Changing a minibinder against ADP-L-glycero-D-manno-heptose-6-epimerase

The target is ADP-L-glycero-D-manno-heptose-6-epimerase, a bacterial enzyme that makes a sugar precursor for lipopolysaccharide. The site spans helices, strands and loops, mixing hydrophobic and charged side chains.

Target sequence: MKCLVTGGAGFIGSHIIRHLLECGYETICFDNFDPTYDINTKKGNISPFLENNNFELIEGDVRDRELLKKAITDIDYIFDEAAVV

Starting binder, 94 residues: QSEKEKKRKKFLKNKKEIERILYNMDPKDSGGLNIIIVKPLNDESPKPYIPVREILKKILKEAAGIDPSEVDGLTDEEIKELLKEAREKFLENQ

The predicted pose of the binder on its target:
């Protein structure tokens, strides 16, 4: 079972990732680390997951179609939390 | 064969649809949680149920102090509005 969480380093996204990993799912964090948010907070949100073999980080923007196409290959579930305001 | 080719065509169609959705998700729905399910071509395998509402209840309790019992009677749209509010409170506390 493989899940992708857009905006996964954010507040809501990181909670979603934590629960998915606790369920035993392979989980991709897809986040652009936009500097308009505190990058250290984003890194802190996902730092517990970096030791988990089921976790993968892809730094990217959902508007990058080629990167997104690669990221969604073999994905079972997508949780879209990436908000651009 | 015919059945394998049919499954491959269904997968490619779903992949294109997911890409179109994600490509067009730029910013008009900026405050909500959108759940897009991409299933493998072979749906015969049992998959664990993803307890999305239970995950969202935990997030709402942790982020905004909302009692999970208050979420039980809400529609998905009402839950999206609560998540938007919880996100705003989180950002205020940064």
């Amino acid at each position: 079972m493989k899940c992708l969480v857009t905006g996964g380093a954010g507040f809501i996204g990181s909670h979603i990732i934590r629960h998915l990993l606790e369920c035993g799912y392979e989980t991709i964090c897809f986040d652009n680390f936009d500097p308009t948010y505190d990058i250290n907070t984003k890194k802190g949100n996902i730092s517990p997951f970096l030791e988990n073999n089921n976790f993968e980080l892809i730094e990217g923007d959902v508007r990058d179609r080629e990167l997104l196409k690669k990221a969604i290959t073999d994905i079972d579930y997508i949780f879209d939390e990436a908000a651009v305001v | 064969q015919s059945e394998k080719e049919k499954k491959r065509k269904k997968f490619l169609k779903n992949k294109k649809e997911i890409e179109r959705i994600l490509y067009n998700m730029d910013p008009k729905d900026s405050g909500g949680l959108n759940i897009i399910i991409v299933k493998p071509l072979n749906d015969e395998s049992p998959k664990p149920y993803i307890p999305v509402r239970e995950i969202l209840k935990k997030i709402l309790k942790e982020a905004a102090g909302i009692d999970p019992s208050e979420v039980d009677g809400l529609t998905d749209e009402e839950i999206k509005e609560l998540l938007k509010e919880a996100r705003e409170k989180f950002l205020e506390n940064q």

All structures and binding effects here are model predictions, and experiments might show otherwise. The starting binder cannot be placed confidently on the target. Every change is to the binder, and each mutant is built on and compared with the best design so far, called the reference.

1. Q: What does Lys7Arg/Ile59Thr/Leu83Ile/Phe90Tyr do to the starting binder?

A: It ranks higher and becomes the reference. Thr59, in helix 3, meets target Ile16. In helix 4, Ile83 rests on target Ile12, while Tyr90 lies against target Phe11 and Tyr37, hydrogen-bonding to the latter. Arg7, in helix 1, finds no lasting partner. Covering this hydrophobic patch probably helps, though no change is isolated.

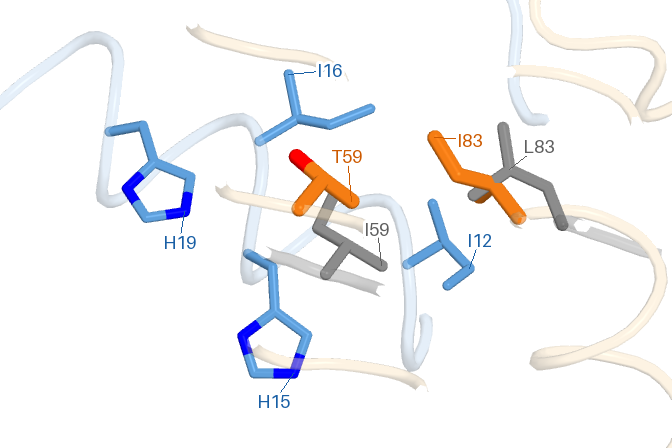
Ile59Thr and Leu83Ile near target Ile12, His15, Ile16 and His19, with old side chains gray, new ones orange and target residues blue. Here and below, any dashes link polar atoms that lie close in one sampled model; the text follows the consensus of the predictions, so the two can differ.

2. Q: How does Gly31Met/Ala63Val fare?

A: Predicted affinity decreases. Val63, in helix 3, adds target Ile12 and His15 to alanine's contact with target Phe11. However, loop residue 31 loses its backbone hydrogen bond to target Ala82, and binder Ser30 and Leu33 lose hydrogen bonds too. The loop may need glycine's flexibility.

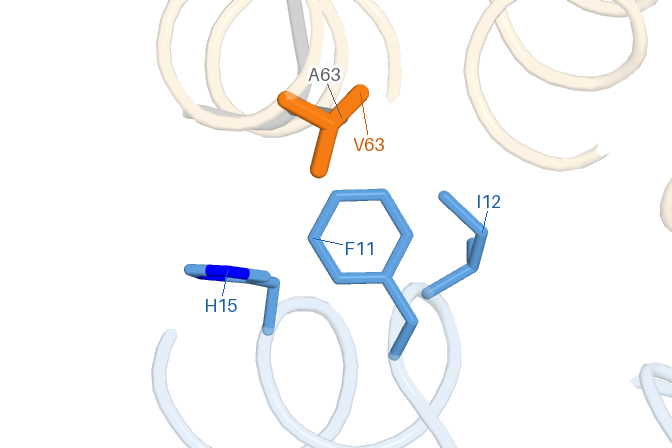
Ala63Val beside target Phe11, Ile12 and His15.

3. Q: What follows from Leu33Glu/Ala63Thr?

A: The mutant ranks lower, and its placement is uncertain. Loop residue Leu33 lies against target Glu81 and bonds to the backbone of target Asp80, so a glutamate could be repelled. Thr63 also brings a polar group toward target Phe11.

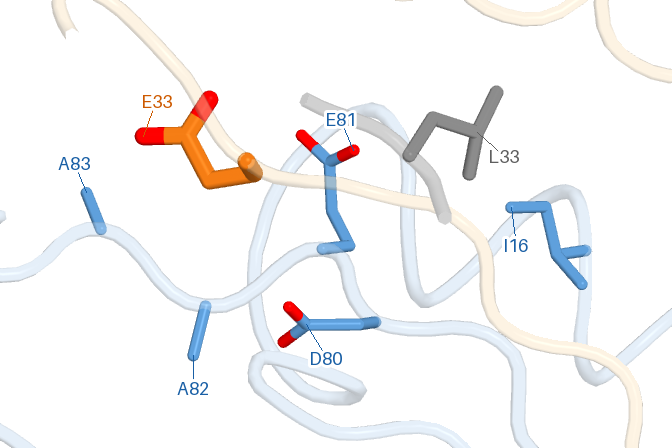
Leu33Glu, laid onto the earlier design's pose, near target Ile16, Asp80 and Glu81.

4. Q: What is the effect of Phe11Gln/Pro48Ser?

A: Predicted affinity increases, and both changes are kept. Binder position 11, in helix 1, has no stable contact either way, and loop residue Ser48 only grazes target Met1, which proline rests against. Helix 1 changes its contacts, with Ile18, Ile21 and Leu22 engaging target Lys69, Ile72 and Arg65, respectively. Any benefit seems indirect.

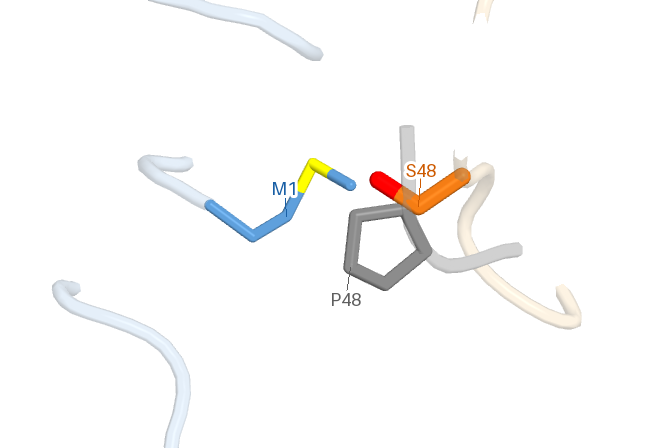
Pro48Ser beside target Met1.

5. Q: Where does Glu62Phe/Ala86Asp rank?

A: Far lower, with no reliable binding arrangement. In the reference, Glu62 in helix 3 brushes target His15 and His19, and Ala86 in helix 4 brushes target Phe11 and Ile12. A bulky ring may crowd the histidines, while aspartate may suit the hydrophobic pair poorly.

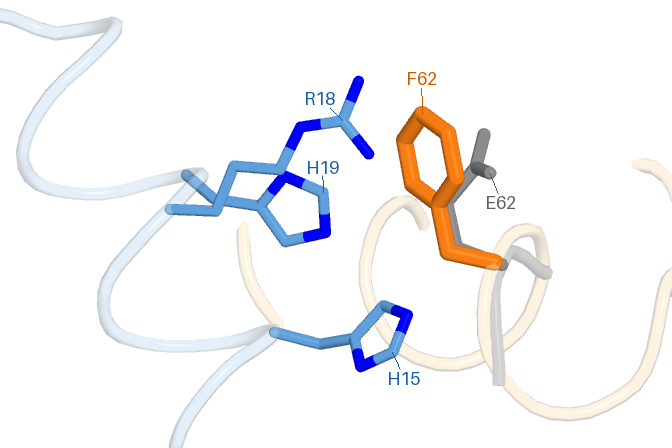
Glu62Phe near target His15, Arg18 and His19.

6. Q: How does Ile35Ala/Ile83Thr/Arg87Met compare?

A: It ranks lower. Shortening Ile35, in the binder's strand, removes its contact with target Phe79. Thr83 still touches target Ile12 but is more polar. Met87, also in helix 4, keeps Ile12 while losing arginine's salt bridge and hydrogen bond to target Glu81. Reduced hydrophobic burial is one possible cause.

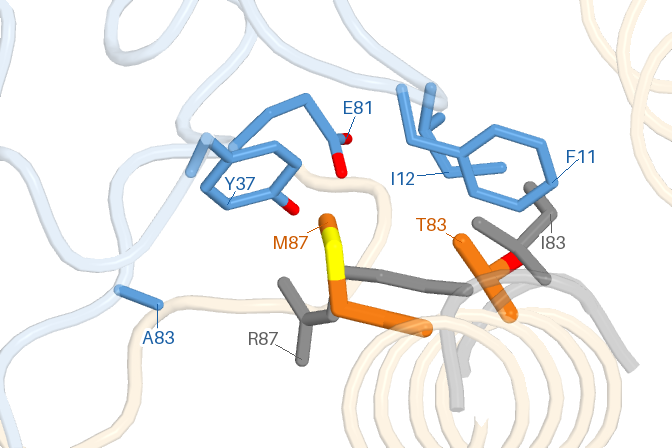
Arg87Met and Ile83Thr near target Phe11, Ile12 and Glu81.

7. Q: What happens with Ala63Leu/Ile83Pro?

A: Predicted affinity decreases sharply, and the model cannot settle on a complex. Leucine may be too large where Ala63 meets target Phe11 and His15. Proline, lacking a backbone NH, could distort helix 4 where Ile83 covers target Ile12.

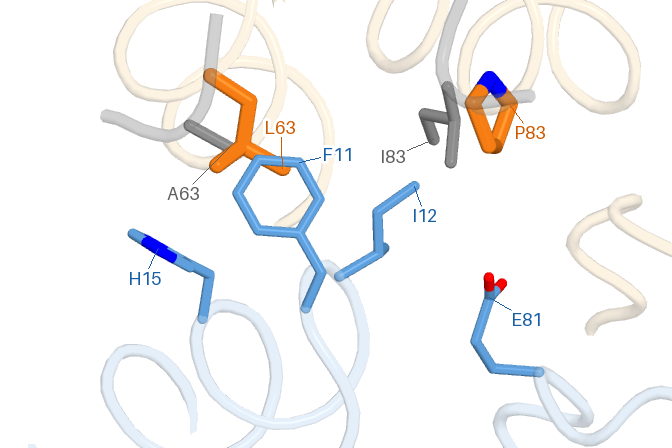
Ala63Leu and Ile83Pro near target Phe11, Ile12 and His15.

8. Q: What comes of Tyr49Arg/Leu91Lys?

A: The rank is about the same, so the reference stays. Loop position 49 only skims target Met1, Tyr25 and Tyr77 with either side chain. Lys91, in helix 4, keeps leucine's contact with target Tyr37 and adds a hydrogen bond, while binder Arg87 loses one to target Glu81.

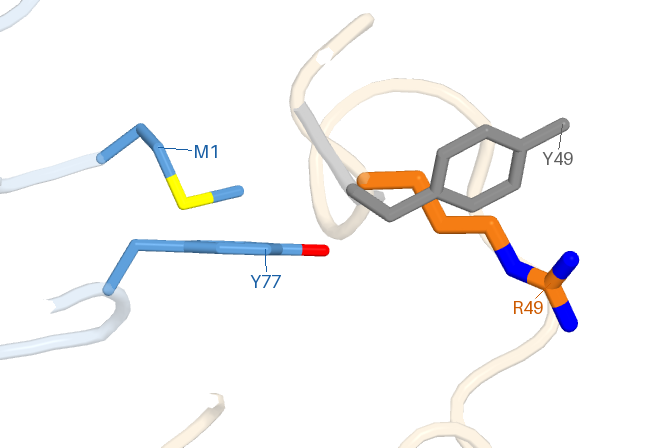
Tyr49Arg beside target Met1 and Tyr77.

9. Q: How does Glu62Asp/Arg87Ile perform?

A: Predicted affinity is essentially unchanged, and neither change is kept. The shorter Asp62 gains a salt bridge to target Arg18 and a hydrogen bond to target His19. Ile87 touches target Ile12 and Glu81 but cannot pair with the latter's charge. These effects may cancel, or both may be small.

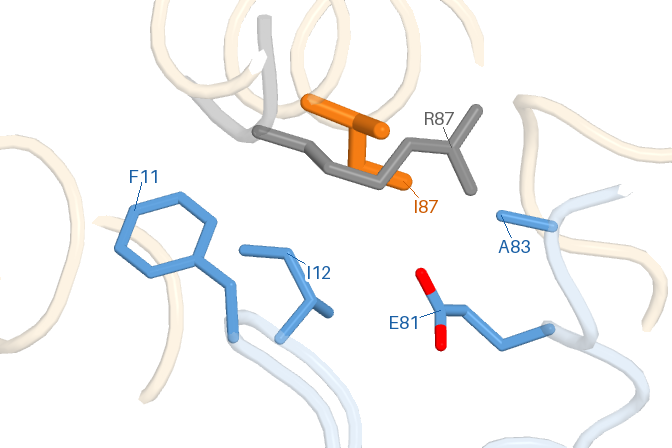
Arg87Ile near target Phe11, Ile12 and Glu81.

10. Q: What does Gly31Glu/Asn34Leu/Ile55Leu do?

A: The mutant ranks lower. Leu55, in helix 3, adds target Ile16 and Phe79 to isoleucine's contacts with target His19 and Leu20. Strand residue 34 keeps its backbone bond to target Asp80, and Glu31 finds no steady partner. Binder Ile18, Ile50 and Val52 lose contacts, which, with the loss of glycine, may outweigh the gains.

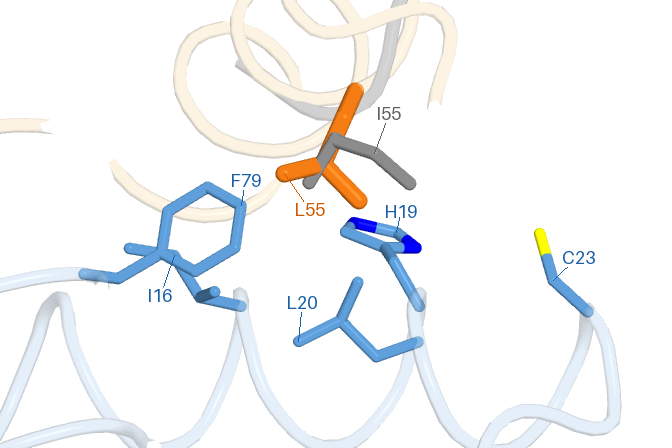
Ile55Leu among target Ile16, His19, Leu20 and Phe79.

11. Q: What is the result of Asp26Ala/Ile36Tyr/Glu62Asp?

A: Predicted affinity increases, making this the reference. Strand residue Tyr36 retains the backbone bond to target Ile78 and now also lies across Ile78 and Asp80. Asp62 again engages target Arg18 and His19, and touches His15. Loop position 26 still only grazes target Arg65. The broad ring and the charge pair plausibly contribute, but neither is tested alone.

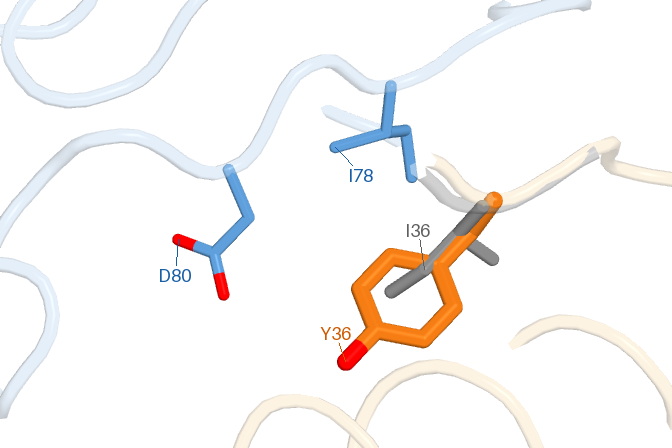
Ile36Tyr beside target Ile78 and Asp80.

12. Q: Where does Val38Pro/Ala86Phe rank?

A: Lower than the reference. Pro38, just after the strand, still touches target Ile75 and Ile78 but loses valine's backbone hydrogen bond to target Asp76, probably because proline cannot donate one. Phe86, despite its size, only brushes target Phe11, as alanine does.

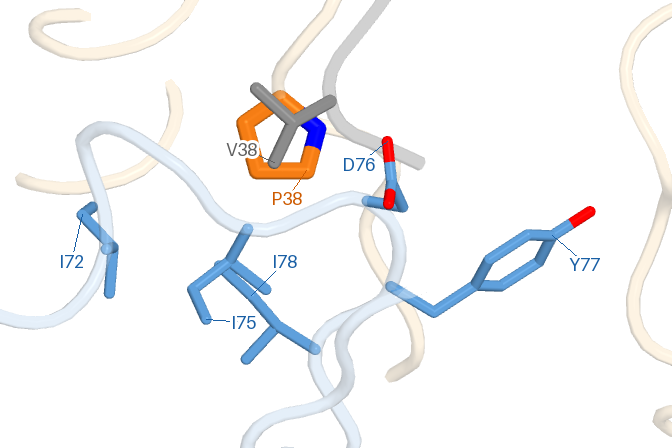
Val38Pro near target Ile75, Asp76 and Ile78.

13. Q: How does Leu22Ile/Gly31Met/Lys58Leu fare?

A: It ranks far lower and cannot be docked with confidence. Leu22, in helix 1, fits against target Leu68, Lys69 and Ile72, where isoleucine's branching near the backbone may fit poorly. Leu58, in helix 3, replaces a lysine lying along target His19, and Gly31 is again replaced. The cause cannot be singled out.

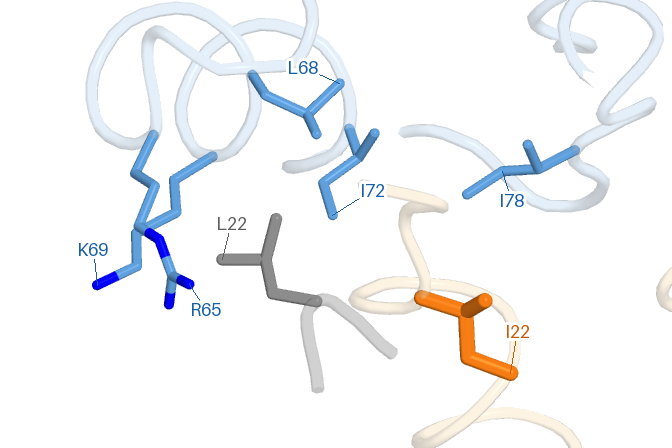
Leu22Ile near target Arg65, Leu68, Lys69 and Ile72.

14. Q: What follows from Val38Leu/Ala63Val?

A: Predicted affinity holds about level, and the reference stays. Unlike proline, Leu38 preserves the backbone bond to target Asp76. Val63 again reaches target Phe11, Ile12 and His15. Its apparent tolerance here suggests that Gly31Met was the costlier change in mutant 2.

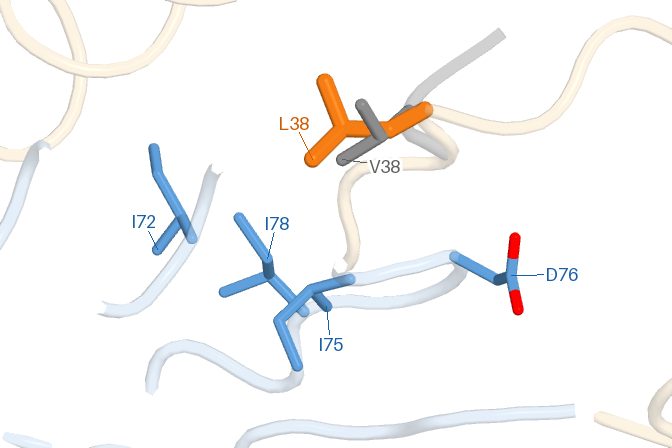
Val38Leu near target Ile75, Asp76 and Ile78.

15. Q: What happens with Pro40Lys/Arg87Gly?

A: The mutant ranks higher and becomes the reference. Position 40, in helix 2, has no lasting target contact before or after. Gly87 gives up the salt bridge to target Glu81 and only skims target Phe11 and Ile12. The contacts do not explain the gain, but that bridge is evidently dispensable.

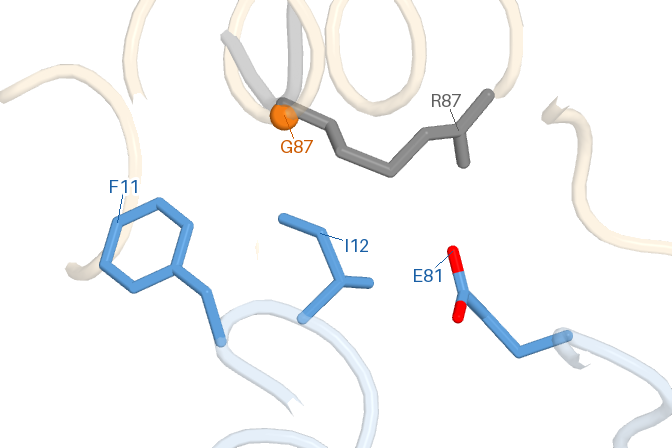
Arg87Gly near target Phe11, Ile12 and Glu81.

16. Q: How does Pro51Ala/Leu91Lys compare?

A: Predicted affinity decreases. Ala51 loses the loop proline's contact with target Tyr25, and Lys91 this time fails to hold target Tyr37. Both contacts with aromatic rings may matter.

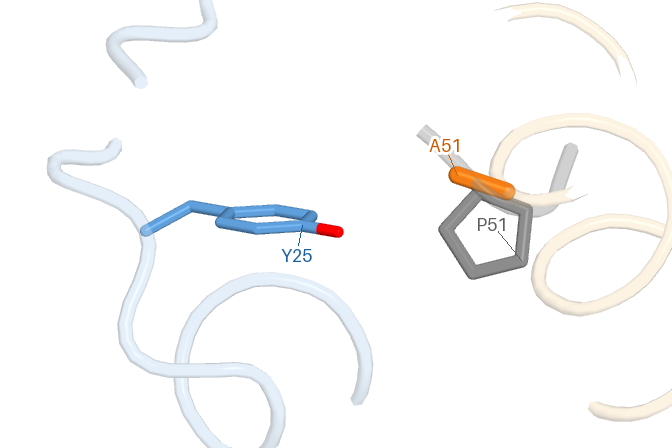
Pro51Ala beside target Tyr25.

The best design is mutant 15, which carries the changes from mutants 1, 4 and 11 as well. It ranks far higher than the start and has a confidently predicted interface.

Final sequence: QSEKEKRRKKQLKNKKEIERILYNMAPKDSGGLNIYIVKKLNDESPKSYIPVREILKKTLKDAAGIDPSEVDGLTDEEIKELIKEAGEKYLENQ

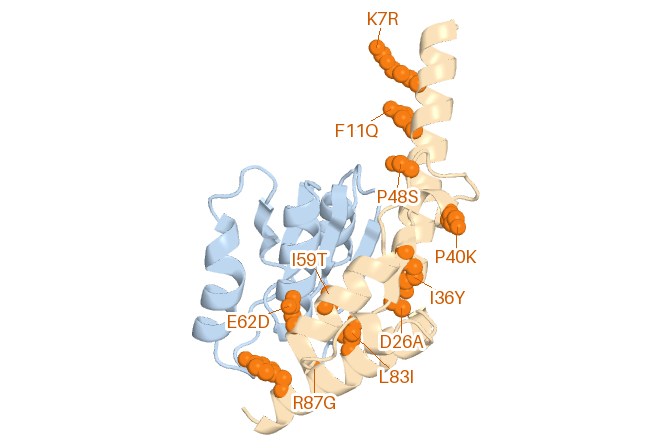
The final complex, with the target pale blue, the binder pale orange and side chains that differ from the start as orange spheres.

The predictions favor a binder whose Asn34, Tyr36 and Val38 pair through their backbones with target Asp80, Ile78 and Asp76. Hydrophobic side chains surround this pairing: Leu22 against target Leu68 and Ile72, Leu33 and Ile35 against target Phe79, Pro51 against target Tyr25, and Ile55 against target Leu20. Target Phe11, Ile12 and Tyr37 suit a small residue at binder position 63, with Ile83, Tyr90 and Leu91 supplying more nonpolar surface. Target Arg18 and His19 suit a short acid at binder position 62.

Although changes are only tested in groups, the predictions argue against replacing Gly31, or placing proline at binder positions 38 or 83, acids at 33 or 86, and large side chains at 62 or 63.